Student: A glutamate sits on a strand of our target, the Actinomycetes quinol monooxygenase YgiN, in a site rich in nonpolar side chains. What does such a site ask of a nanobody?

Target: MPYGYIGSMKVKPGHRDDVLNILLNSAEGLRKVGCDPYVVCVSNADDVTILVSEVWQSKEKHDASLQLPETKAAISNAMPMLTGEFTRQEVTVDGRPPRLSPATTGSTARRA

Starting nanobody: EVQLVESGGGVVQPGGSLRLSCAASGFSLDDYYAYWYRQAAGIERELIASISPEGTADYVKSVKGRFTISRDNSENTMYLQMNSLRAEDTGLYYCATVRVNTRIGGLQIHWGQGTLVTVSS

This is the structural model for those sequences.
């Protein structure tokens, strides 16, 4: 069962790029352990908010990833740069559109 | 209210030892990772040691073999035993805890206010 997570965090002033780099350096490793897509965004409303969207093959794979040395290292490196303000939402993934292509030949085959 | 309070800092000669304590109140350490960070003057805080809820410890290279992190969940307290202290170990030592429910972006973080360690002759 696919598992979704959407979150946000605030960084201390001047640290958004540092934390963003930590998150982006995780992307290839996350794909290998069952996270795709992994989307990291910055807010256009301020310079301290990062948003993350993760889709996992299963909740079990997400939970197992929390024990990885790479996850633990990312957390310990980011902690001094985080304010502790956050939002967090687990979600059910009901579908996603097809990937964009040069010809844009497909659309999501969902019922209306 | 939720607090982490460090104690045990002080002045010590090179080669000496100190034991730092970090007492938690207002929450239970049981499911938390625990950490010690240090901050030398003019430098950002750096991680020096961590310990998992299950008791697995990890250390940065500069303190490995000299420092030991531990936890006593029944006393709601974690510790840092620092041996063979060097002048380079001088700084503010902060304890921190995090409950890891998600990757980054959902962390319940608590910080102490720091205890000063000075290593000088």
């Amino acid at each position: 069962m696919p598992y979704g997570y959407i979150g946000s965090m605030k960084v201390k002033p001047g640290h958004r790029d540092d934390v963003l780099n930590i998150l982006l350096n995780s992307a290839e490793g996350l794909r290998k352990v069952g996270c795709d897509p992994y989307v990291v965004c910055v807010s256009n409303a301020d310079d301290v908010t990062i948003l993350v969207s993760e889709v996992w093959q299963s909740k079990e794979k997400h939970d197992a990833s929390l024990q990885l040395p790479e996850t633990k290292a990312a957390i310990s490196n980011a902690m001094p740069m985080l304010t502790g303000e956050f939002t967090r939402q687990e979600v059910t993934v009901d579908g996603r559109p097809p990937r964009l292509s040069p010809a844009t030949t497909g659309s999501t085959a969902r019922r209306a | 209210e939720v607090q982490l309070v460090e104690s045990g800092g002080g002045v010590v000669q090179p080669g000496g030892s100190l034991r730092l304590s970090c007492a938690a109140s207002g929450f239970s350490l049981d499911d938390y990772y625990a950490y010690w960070y240090r901050q030398a003057a003019g430098i950002e805080r750096e991680l020096i040691a961590s310990i998992s809820p299950e008791g697995t410890a990890d250390y940065v290279k500069s303190v490995k073999g000299r420092f030991t992190i531990s936890r006593d969940n029944s006393e709601n307290t974690m510790y840092l035993q620092m041996n063979s202290l060097r002048a380079e170990d001088t700084g503010l030592y902060y304890c921190a805890t995090v409950r890891v429910n998600t990757r980054i972006g959902g962390l319940q973080i608590h910080w102490g206010q720091g205890t000063l360690v000075t290593v000088s002759s």

Tutor: That is target E54, which forms a salt bridge with R103 in the binder's CDR3 loop. Every structure and outcome here is computed, with no experimental confirmation. Numbering runs sequentially along each chain, without an antibody scheme. Each mutant is built on and compared with the baseline, the best design so far.

Student: How does predicted affinity change with Y35F?

Tutor: It falls, so the tyrosine stays. In CDR1, Y35 rests against target S76 and M79. Phenylalanine lacks only the hydroxyl, which suggests that group matters, but the mutant has no reliable pose to show why.

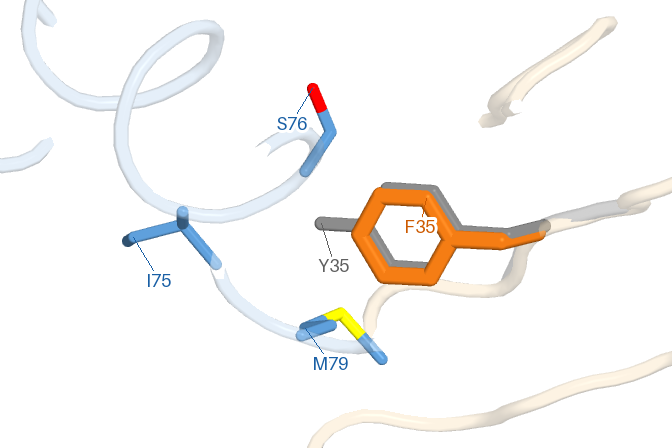
Y35F overlaid on the baseline pose near target I75, S76 and M79, with the old side chain gray, the new one orange and target residues blue. Throughout, dashed lines are the polar contacts of just the one model drawn; the text goes by what most predictions agree on, which may be fewer bonds.

Student: Is G106R harmful or helpful?

Tutor: Very harmful to predicted binding, so we drop it. CDR3's G106 just grazes target Y5, F86 and R88. The mutant cannot be placed with confidence, but arginine may crowd that spot and repel R88.

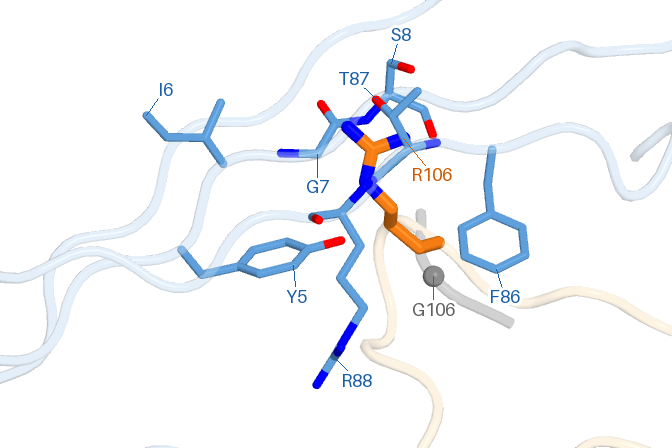
G106R overlaid on the baseline pose near target Y5, F86 and R88.

Student: Do N101S and R103G together make a better binder?

Tutor: No, a far worse one in the prediction, with no dependable pose. In the baseline's CDR3, N101 only brushes the target, whereas R103 pairs with target E54 and hydrogen-bonds to S65 and T71. Losing arginine is the likelier cause, though this pair cannot separate the two. Neither is kept.

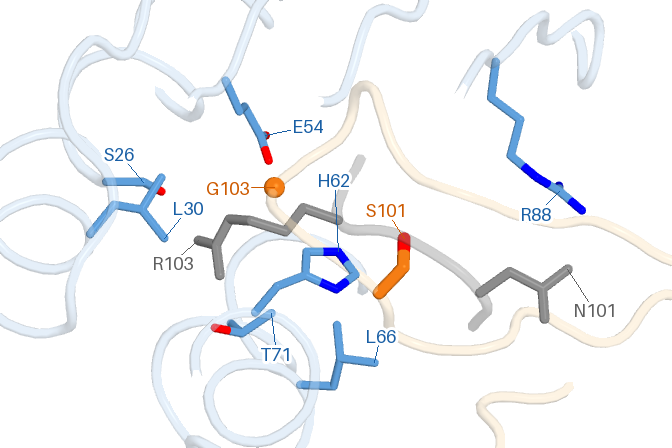
N101S and R103G, with target E54, H62, L66, T71 and R88.

Student: True or false: G106Y weakens binding.

Tutor: True, predicted binding weakens, and glycine stays. The pose is uncertain, but tyrosine is neutral, so charge alone cannot explain both losses at this position. Space beside target Y5, F86 and R88 may be scarce, or the loop may need glycine's flexibility.

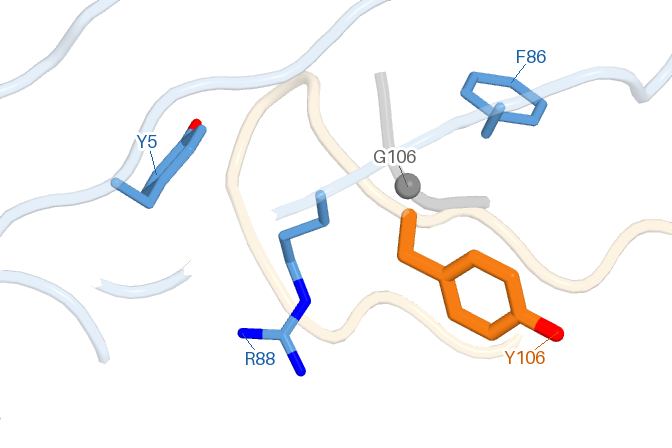
G106Y, with target Y5, F86 and R88.

Student: Tighter or looser after S28T?

Tutor: Neither, really, as modelled. This CDR1 position makes no consistent target contact as serine or threonine. Binder Y37 picks up a contact with target M79, without evident benefit, and the baseline stands.

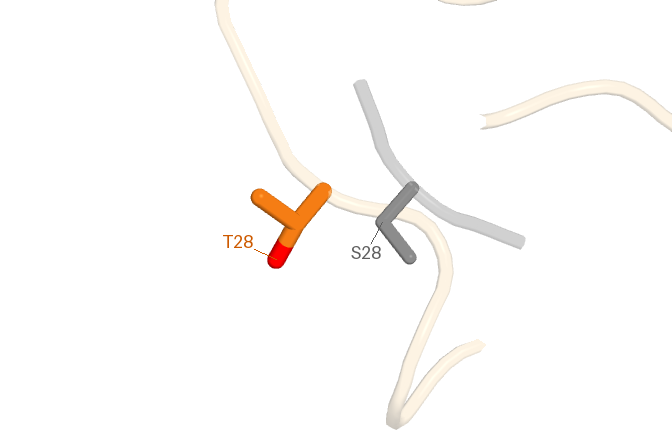
S28T, with no target residue close enough to draw.

Student: Should I prioritize Q108V?

Tutor: No, set it aside; expected binding falls. CDR3's Q108 only skims target F86, and the valine mutant has no trustworthy pose, so the contacts leave this loss unexplained.

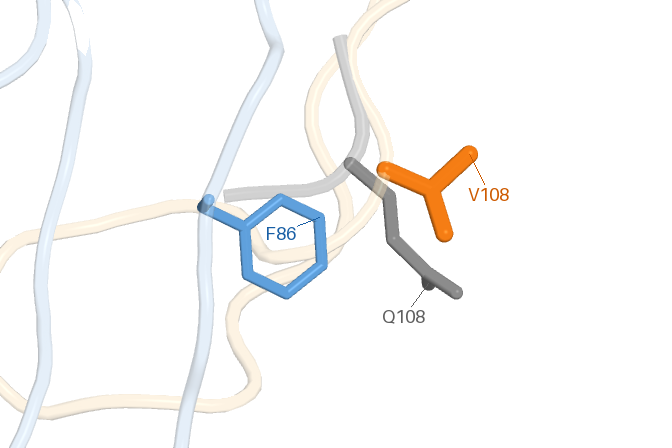
Q108V overlaid on the baseline pose beside target F86.

Student: What happens to predicted affinity with R103I?

Tutor: It falls sharply, so arginine stays. The mutant's placement is unresolved, but isoleucine can supply neither the salt bridge to target E54 nor side-chain hydrogen bonds to S65 and T71. With position 103 changed alone, the case for a long, positive side chain grows stronger.

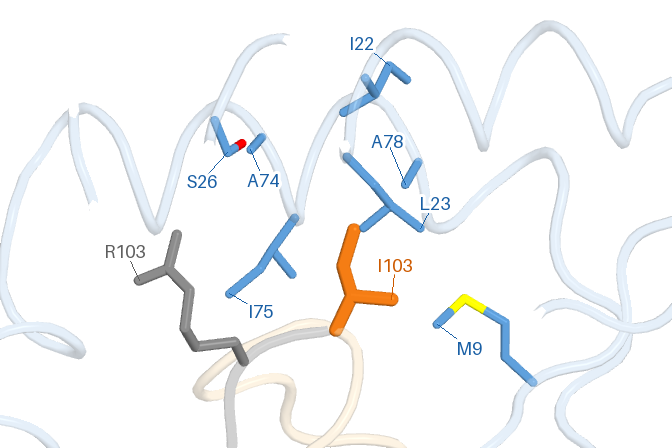
R103I, with target M9, L23, A74 and I75.

Student: Does G105L help or harm?

Tutor: It harms predicted binding and is not kept. The backbone of G105, in CDR3, hydrogen-bonds to target Y5. Leucine may disturb that close approach, though no convincing pose emerges to check.

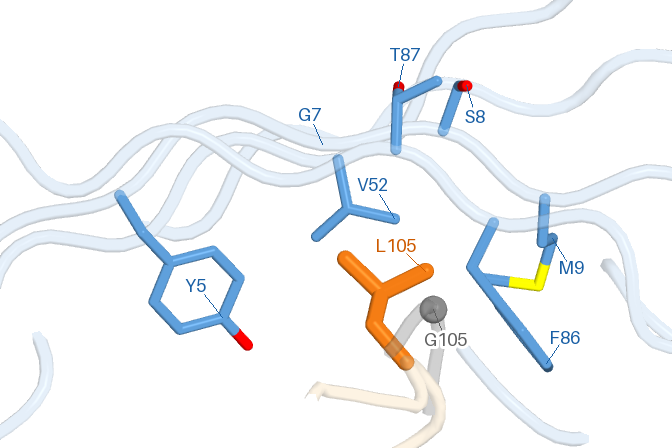
G105L, with target Y5, G7, M9 and V52.

Student: Do Y33W and P53T improve the binder?

Tutor: Yes, predicted binding improves, and both enter the baseline. In CDR1, Y33 hydrogen-bonds to target Q67 and leans on K72. W33 gives up that bond but lies against L66, K72 and I75, so its broader ring may suit this helical surface. Position 53, in CDR2, has no steady contact either way, yet the credit belongs to the pair. Meanwhile binder N101 gains contact with target R88, binder I104 leaves target I75, and binder G105 loses its bond to target Y5.

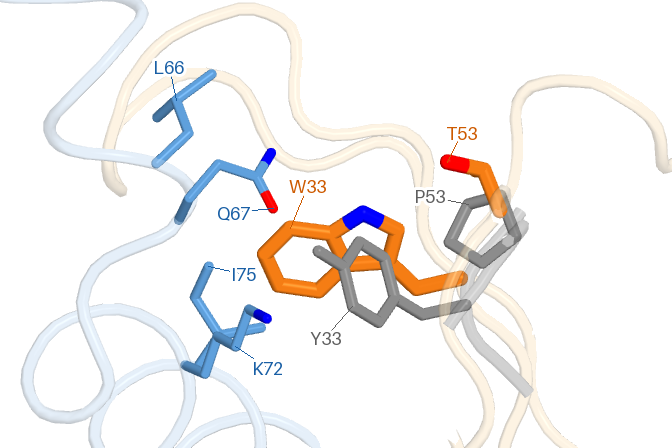
Y33W and P53T, with target L66, Q67, K72 and I75.

Student: True or false: R99N makes a weaker binder.

Tutor: False, it is predicted to bind far more strongly, and N99 joins the baseline. Neither residue at this CDR3 position holds a target contact, but the pose shifts. Binder W33 moves from target K72 and I75 to M79 and P80, while binder Y35 trades target M79 for G84. The effect seems indirect, perhaps through loop shape.

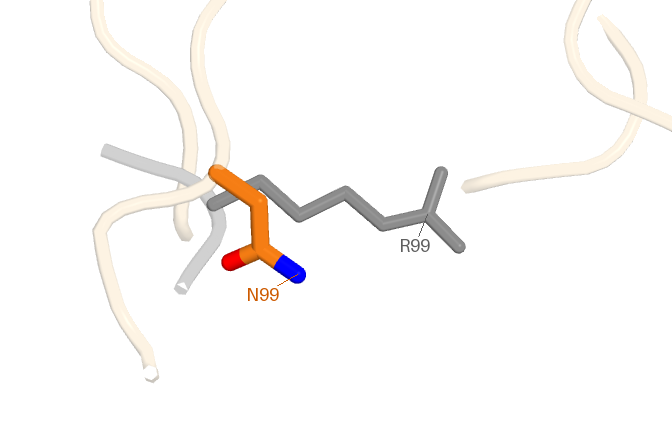
R99N, with no target residue close enough to draw.

Student: Is binding tighter or looser with L107D?

Tutor: Much looser, by prediction, so leucine remains. CDR3's L107 nestles against target I75 and F86. The mutant's pose is unreliable, but burying a carboxylate between those nonpolar groups would probably be costly.

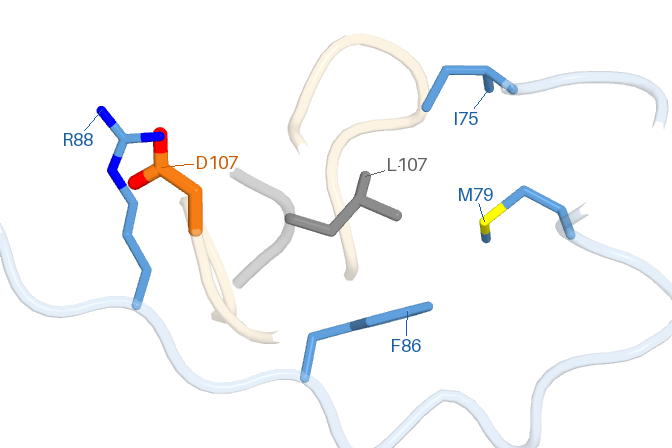
L107D overlaid on the baseline pose near target I75, M79, F86 and R88.

Student: Does V98M with V100I deserve priority?

Tutor: No, expected binding drops steeply, and both CDR3 valines stay. V98 sits against target F86, and V100 against target I75 and M79. Larger side chains may overfill a snug fit, but there is no firm pose, and either substitution could be responsible.

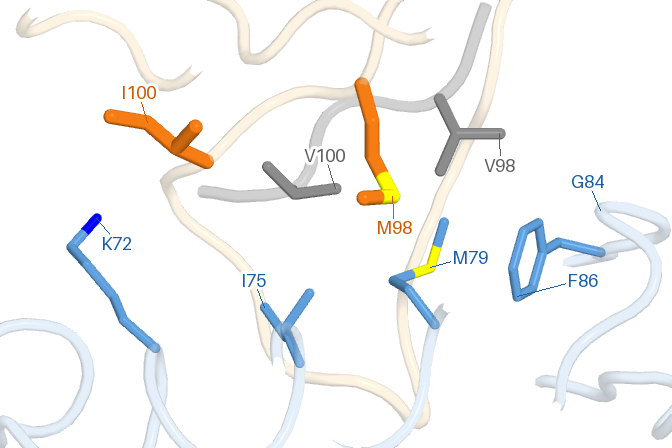
V98M and V100I, with target I75, M79, G84 and F86.

Student: Describe what G105L does to predicted affinity on the current baseline.

Tutor: It falls a long way, so glycine is retained. G105 now lightly touches target Y5, G7, M9, V52 and E54, all on strands. The mutant again lacks a credible pose. Leucine hurts whether or not the baseline has the Y5 hydrogen bond, which points to limited room or backbone strain.

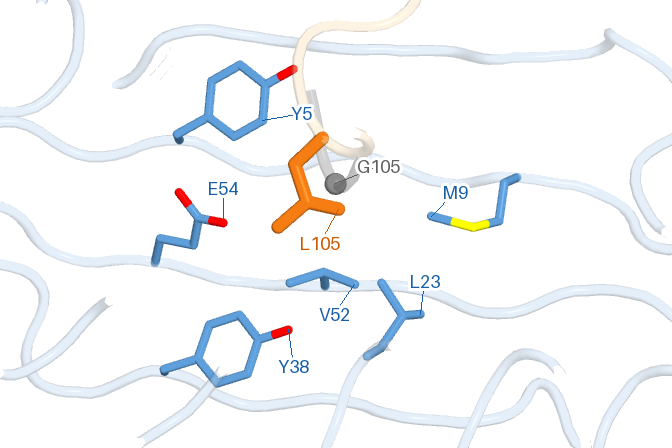
G105L, with target Y5, M9, V52 and E54.

Student: Is G105L combined with Q108D helpful or harmful?

Tutor: Very harmful, the prediction says, and neither carries forward. L105 does settle against target Y5, G7, S8, M9 and V52, but D108 loses the contact Q108 makes with target R88. The pose also shifts: binder W33 leaves target M79 and P80 for K72, and binder Y35 leaves target G84 for S76 and M79. Local contacts may come at the expense of the overall fit, though aspartate's share is not isolated.

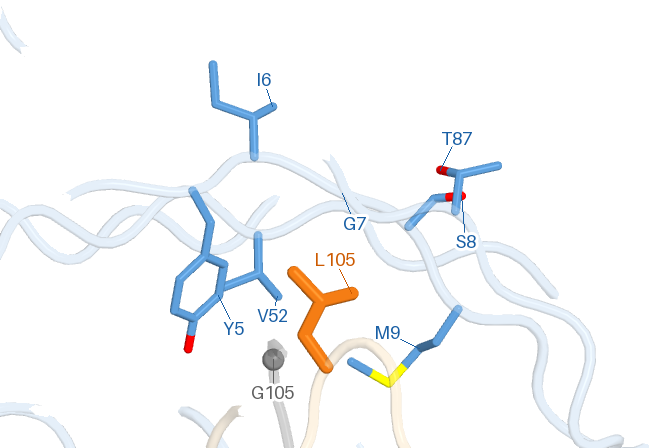
G105L in the double mutant, with target Y5, G7, S8, M9 and V52.

Student: Does T102G make this a better binder?

Tutor: Yes, as computed, and G102 enters the baseline. CDR3's T102 merely grazes target L66, T71, I75 and R88, and glycine still brushes all but R88. Elsewhere, binder Y35 gains target T83, binder V98 gains target G84, and binder I104 swaps target M9 for F86. Glycine may let the loop seat itself more comfortably.

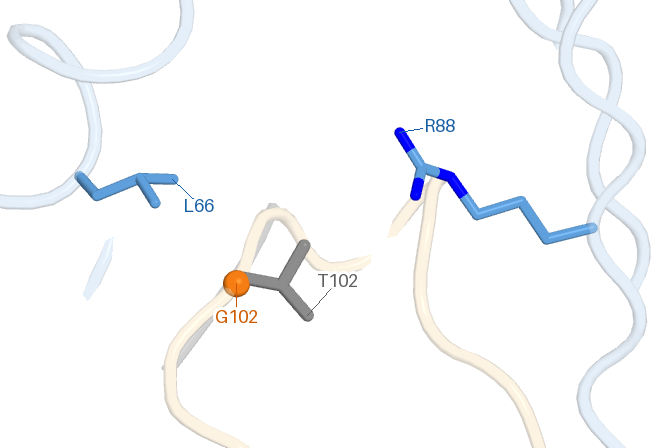
T102G, with target L66 and R88.

Student: True or false: R103L with G105W weakens binding.

Tutor: True, predicted binding is far weaker, so the baseline holds. Leucine cannot reproduce R103's bonds to target E54, S65 and T71, and tryptophan puts bulk where glycine lies close to the target's strands. Either could account for the loss, and the mutant's pose is uncertain.

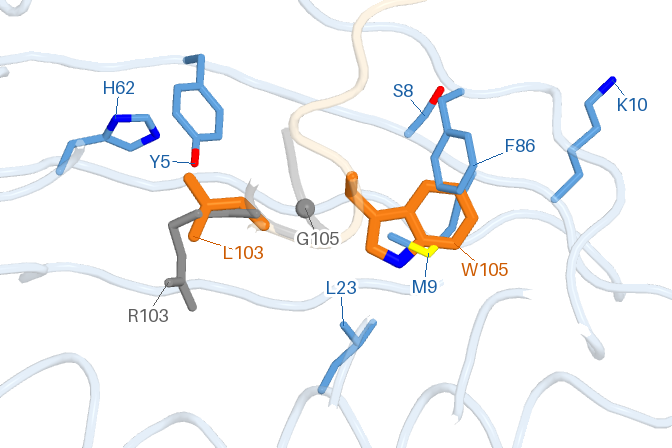
R103L and G105W overlaid on the baseline pose near target Y5, M9, L23, H62 and F86.

Student: Which design ranks best overall?

Tutor: The one carrying Y33W, P53T, R99N and T102G. It has a confidently modelled interface and is predicted to bind far better than the start.

Its sequence: EVQLVESGGGVVQPGGSLRLSCAASGFSLDDYWAYWYRQAAGIERELIASISTEGTADYVKSVKGRFTISRDNSENTMYLQMNSLRAEDTGLYYCATVNVNGRIGGLQIHWGQGTLVTVSS

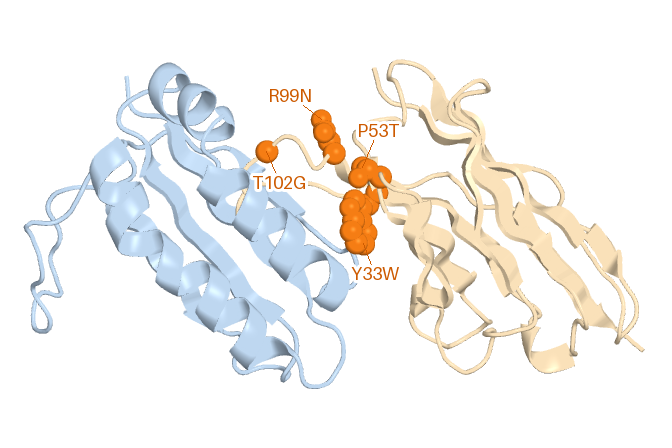
The final complex, with the target pale blue, the binder pale orange and side chains that differ from the start as orange spheres.

Student: So what does this target want from a binder?

Tutor: The predictions favor arginine at binder position 103, pairing with target E54, hydrogen-bonding to S65 and T71, and lying against W56, H62 and L66. Around it they favor moderately sized nonpolar side chains: binder V98, V100, I104 and L107 together cover target L23, I75, A78, M79 and F86. Glycine is preferred at binder 102, 105 and 106, and asparagine over arginine at 99, apparently for indirect reasons.

Along the target's loop and adjoining strand, binder Q108 hydrogen-bonds to the backbone of target F86 and R88, binder I109 pairs backbones with target F86, and framework Y37 bonds to the backbone of target T83. Binder D58 adds a salt bridge to target K12, though no mutant probes it. In CDR1, the favored aromatics are Y35, on target T83 and G84, and W33, tested only alongside T53, on target M79 and P80.

In the binder, the predictions argue against replacing R103, adding bulk at 105 or 106, putting aspartate at 107 or valine at 108, enlarging V98 and V100 together, and removing the hydroxyl of Y35.